# Substitutions in a minibinder against a plasmid stabilization system protein

The target was a plasmid stabilization system protein from Planctomycetaceae.

Target sequence: MARIILTAAAKNDLATIWSYIANDNPTAADKLLAQIDATFDLIRKSSDIGFSVENISPGLRCKPVKRNYLIFYKVSDSDIYIVHVLHAARDYERLFPS

Starting binder sequence: MSESFEELLERYIKRVERKLKNLSPEVRRIMKKNGLKDPEEVAAFYIIIKAAIKSGKVSEKTRKELEKLAKALKPIVEQD

All structures and outcomes below were computed rather than measured, and real binding may differ.

## Step 1. F5P

Binder Phe5, in helix 1, rested against target Ala88 and Ala89. The F5P variant showed improved predicted binding and became the incumbent. Pro5 met target Ala89 and Arg90, while binder Glu6 reached His87 and formed a salt bridge with Arg90. Binder Glu17 paired with target Arg67, although Asn34 lost hydrogen bonds to Ser52 and Asn55. Proline suits the start of a helix, and its compact ring may have let this one settle closer.

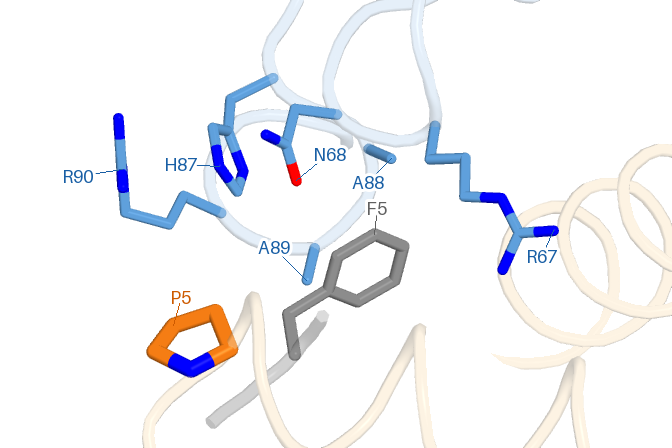
F5P (old side chain gray, new orange) with target residues in blue, including Arg67, His87, Ala88, Ala89 and Arg90. Dashes in these pictures mark polar contacts in a single prediction; a bond that most other predictions lack is treated as absent in the text.

## Step 2. G35N

Binder Gly35, in a loop, only grazed target Phe51. Upon G35N, the complex was predicted to form about as readily, and the incumbent stayed. Asn35 hydrogen-bonded to the backbone of target Asp48 and Gly50, perhaps merely replacing bonds to water.

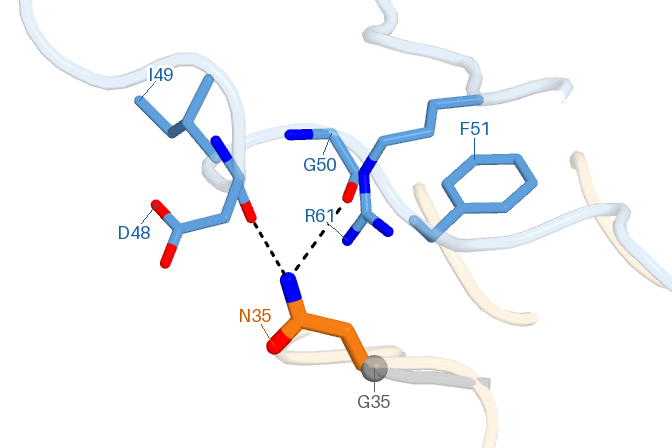
G35N with target Asp48, Gly50 and Phe51.

## Step 3. K37R

Binder Lys37, in the same loop, hydrogen-bonded to the backbone of target Ile49. With K37R, the modelled binder held the target about as firmly, and lysine was kept. Arg37 preserved the bond and also leaned on Ile49, suggesting that either long, cationic side chain could serve.

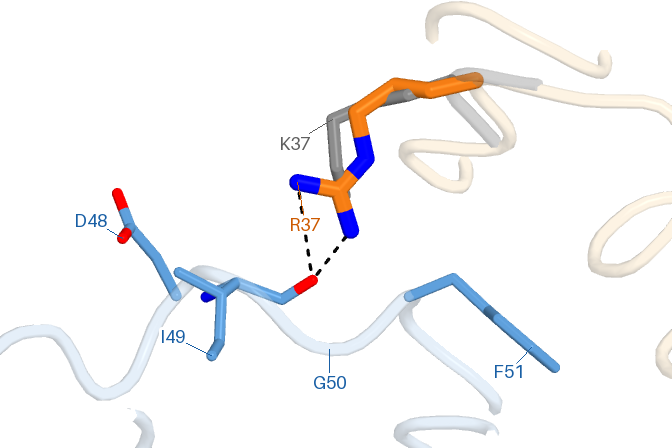
K37R with target Asp48, Ile49 and Gly50.

## Step 4. A44E

Binder Ala44, in helix 3, touched target Phe51. With A44E, the binder was expected to bind much as before, and the incumbent stood. Glu44 touched target Pro64 instead, while binder Glu41 lost its contact with that proline and Glu17 its salt bridge to Arg67. The gain and losses may have cancelled.

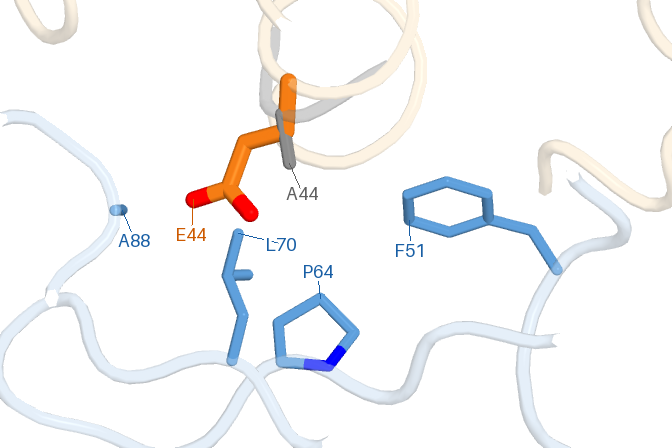
A44E with target Phe51, Pro64 and Leu70.

## Step 5. L36Y

Binder loop residue Leu36 lay against target Phe51. L36Y sharply reduced predicted binding and was discarded. The complex could not be modelled reliably, so Tyr36 had no interpretable contacts. Its larger, hydroxyl-bearing ring possibly did not fit the space that leucine filled.

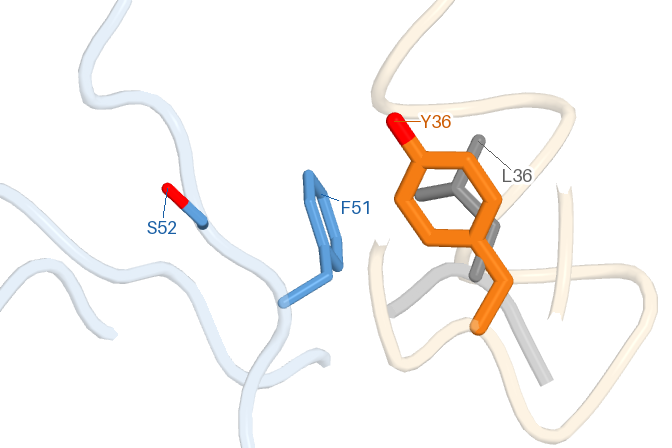
L36Y with target Phe51 and Ser52.

## Step 6. A52M

Binder Ala52, in helix 3, nestled against target Ile56 and Phe96. The A52M variant was predicted to bind far more loosely than the incumbent and was dropped. No dependable arrangement of the chains emerged. Methionine matched the hydrophobic surroundings but was probably too long for a site suited to a methyl group.

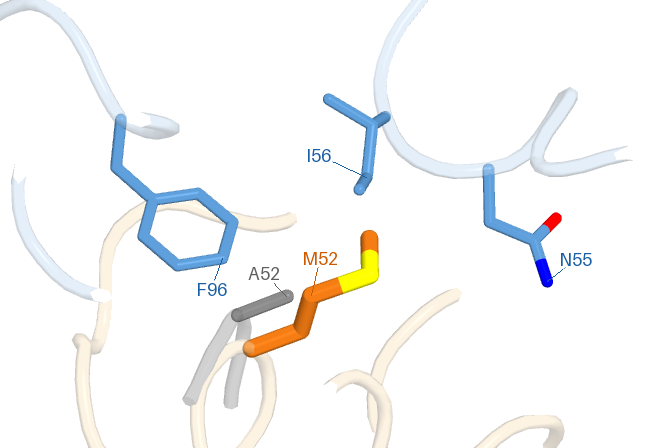
A52M with target Ile56 and Phe96.

## Step 7. K37Q

K37Q replaced the binder lysine that bonded to the backbone of target Ile49. Predicted binding was impaired, and Lys37 remained. Gln37 made no persistent target contact, and binder Glu17 and Glu40 lost touch with Arg67, as did Ile48 with Tyr92. Since arginine had been tolerated, the shorter, neutral glutamine probably lacked the reach or charge to hold the backbone carbonyl.

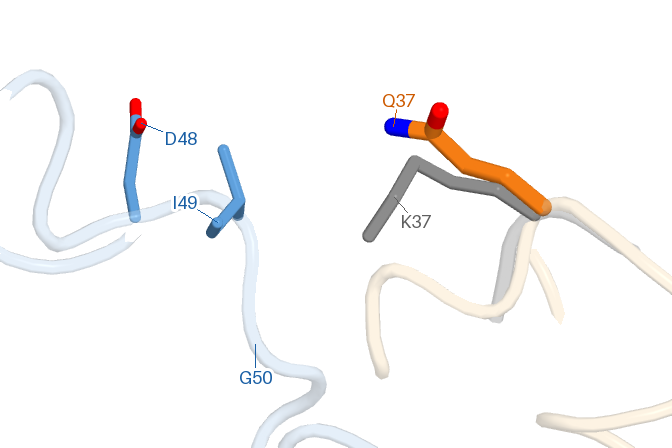
K37Q with target Asp48, Ile49 and Gly50.

## Step 8. F45R

Binder Phe45, in helix 3, covered target Phe51 and Val53. Upon F45R, the complex was expected to form far less readily, and the substitution was rejected. The binder's placement became uncertain, plausibly because a charge had replaced an aromatic ring on a nonpolar patch.

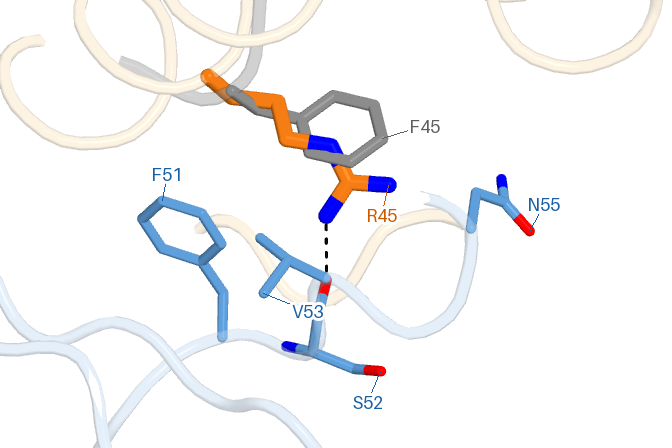
F45R with target Phe51 and Val53.

## Step 9. E10Y

Binder Glu10, in helix 1, lay along target Arg67 and formed a salt bridge with it. With E10Y, the binder was predicted to hold the target about as firmly, and the incumbent was retained. Tyr10 found no lasting partner, and binder Glu17 and Glu40 also left Arg67. These charge pairs apparently contributed little, as is common near solvent.

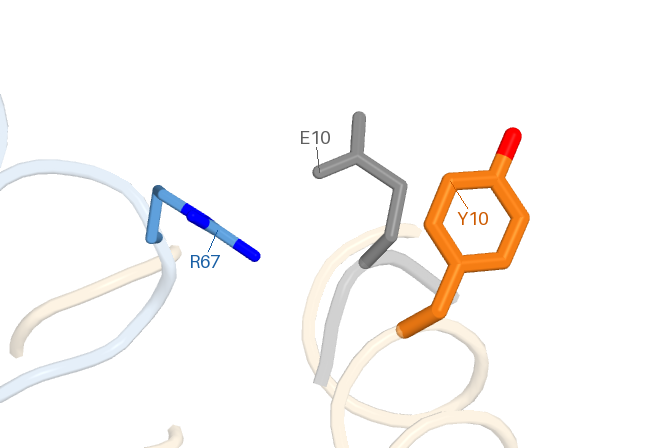
E10Y with target Arg67.

## Step 10. A44H

A44H replaced the binder's small helix 3 alanine, which touched target Phe51. The variant was expected to bind more avidly and became the incumbent. His44 fitted against target Phe51, Pro64 and Leu70 and hydrogen-bonded to the Arg67 backbone. Binder Glu65 gained contact with target Asn55, whereas the Glu17 salt bridge and the Glu41 contact with Pro64 disappeared. Unlike glutamate, the flat imidazole apparently both filled the nonpolar space and supplied a hydrogen bond.

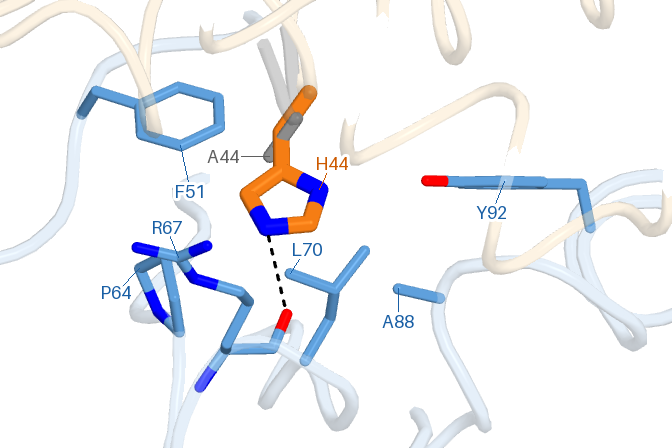
A44H with target Phe51, Pro64, Arg67 and Leu70.

## Step 11. M31R

Binder Met31, in helix 2, had no sustained contact with the target. M31R boosted predicted binding and was carried forward. Arg31 likewise stayed off the target, but binder Glu6 gained a hydrogen bond to His87 and Asn34 regained its bond to Asn55, while Glu65 lay less closely against Asn55. The effect was presumably indirect, and the contacts did not establish its cause.

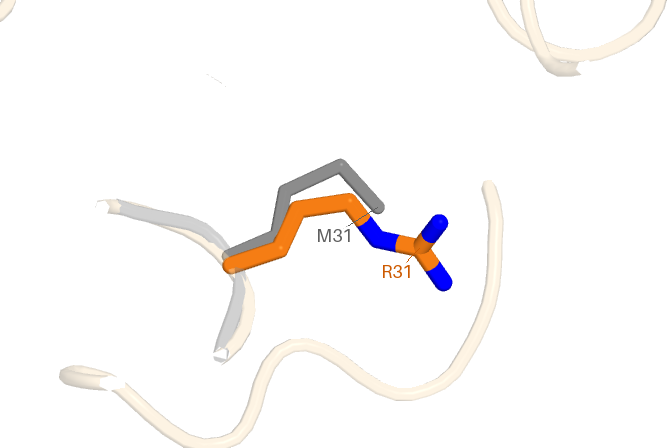
M31R, with no target residue near enough to be drawn.

## Step 12. E41L

Binder Glu41, in helix 3, abutted target Phe51. The E41L variant was predicted to bind far more loosely and was set aside. No trustworthy complex was obtained. Although leucine might seem suited to an aromatic neighbour, the site may have needed glutamate's unbranched stem or charged tip.

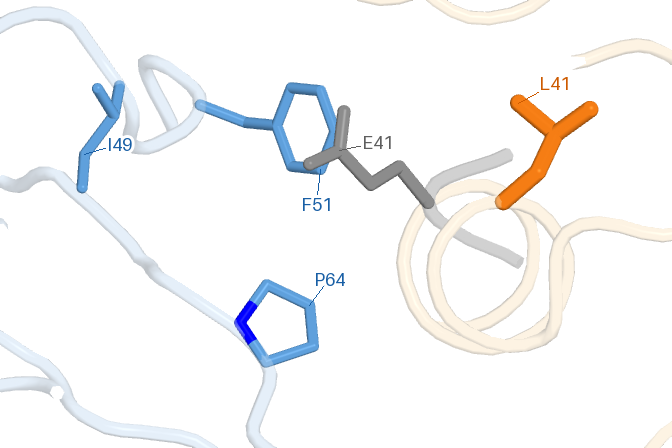
E41L with target Ile49, Phe51 and Pro64.

## Step 13. H44K

Binder His44 contacted target Phe51, Pro64 and Leu70 and bonded to the Arg67 backbone. Predicted binding of the H44K variant was severely impaired, so histidine stayed. Lys44 kept the hydrogen bond and the Leu70 contact but lost Phe51 and Pro64, and binder Glu40 left Arg67. The bond alone was apparently insufficient. Because alanine and glutamate had been tolerated, a full positive charge near target Arg67 may have compounded the loss of the ring.

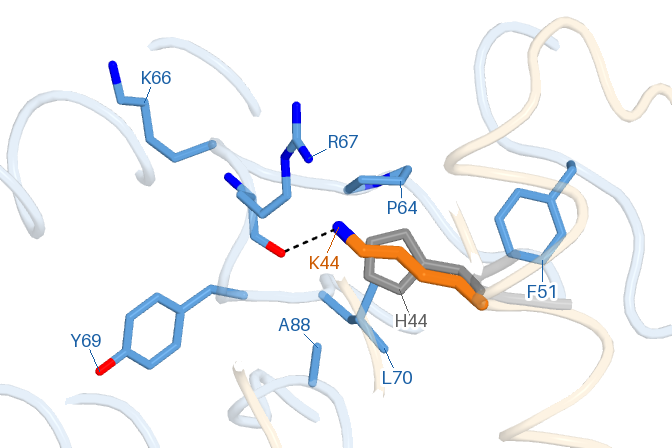
H44K with target Phe51, Pro64, Arg67 and Leu70.

## Step 14. I49V

Binder Ile49, in helix 3, just brushed target Ile56. Upon I49V, the modelled complex formed about as readily, and the incumbent was kept. Val49 made no regular target contact, suggesting that the missing methyl group had mattered little.

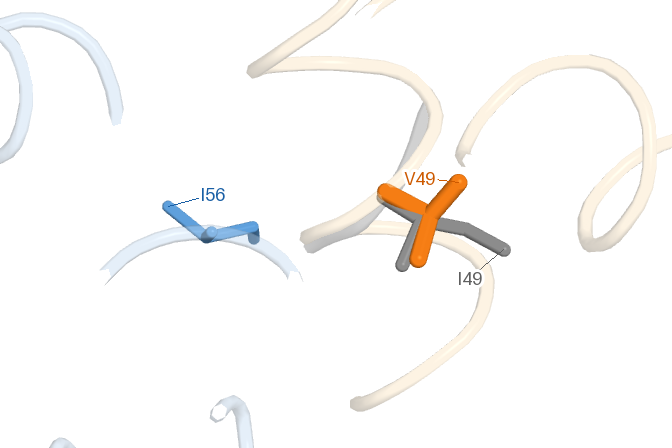
I49V with target Ile56.

## Step 15. E41V

E41V replaced the binder glutamate lying against target Phe51. The variant was predicted to hold the target far less firmly and was not adopted. As with leucine, the binding geometry was unresolved. Valine also favors helices poorly, but the shared result pointed more to branching or the loss of the carboxylate.

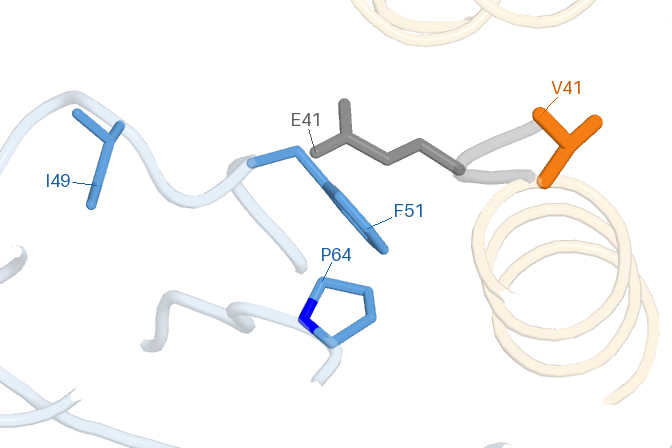
E41V with target Ile49, Phe51 and Pro64.

## Step 16. A51H

Binder Ala51, in helix 3, sat against target Tyr92. With A51H, the binder was expected to bind essentially as before, and alanine was retained. His51 touched the same tyrosine and gained no other partner, suggesting spare room but little to gain from filling it.

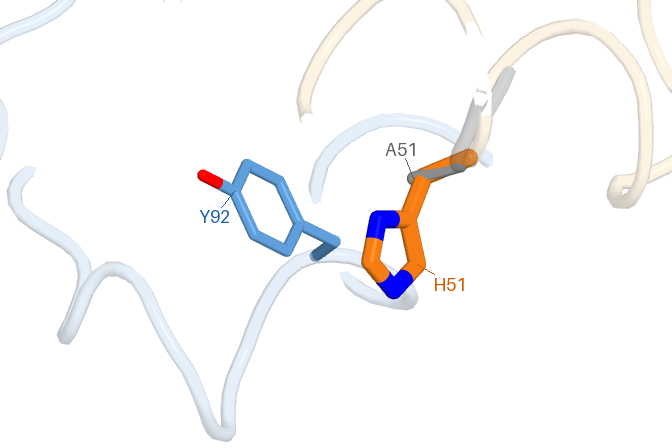
A51H with target Tyr92.

## Final design

The best design combined F5P, A44H and M31R. Its predicted binding was far better than that of the starting binder, and its interface was modelled with confidence.

Final binder sequence: MSESPEELLERYIKRVERKLKNLSPEVRRIRKKNGLKDPEEVAHFYIIIKAAIKSGKVSEKTRKELEKLAKALKPIVEQD

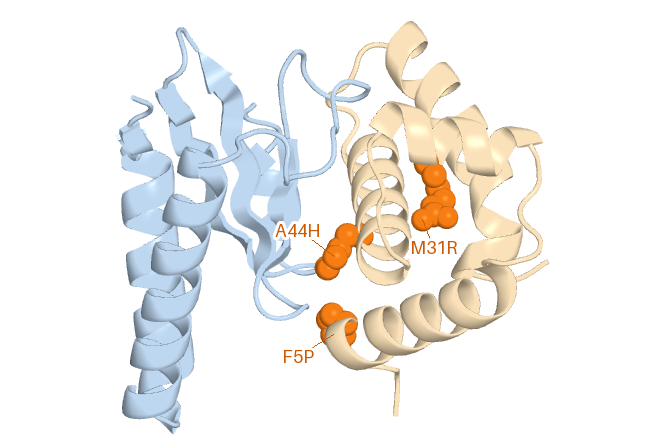
The final complex, with the target pale blue, the binder pale orange and side chains that differ from the start as orange spheres.

## What the predictions favored for this target

The modelled interface centred on target Phe51, surrounded by binder Leu36, Glu41, His44, Phe45 and the untested Ile48, which also reached Leu70, Phe72 and Tyr92. The predictions favored leucine at binder position 36, glutamate at 41, an aromatic ring at 45, and histidine at 44 for its combined packing and hydrogen bonding. Position 52 favored a small residue against target Ile56 and Phe96, and position 37 a long cationic one reaching the Ile49 backbone. Proline at 5 and, indirectly, arginine at 31 also helped.

Binder positions 10, 35, 49 and 51 tolerated the substitutions tried, and salt bridges to target Arg67 appeared dispensable. The predictions argued against extra bulk at 36 or 52, glutamine at 37, branched hydrophobic residues at 41, and lysine at 44 or arginine at 45.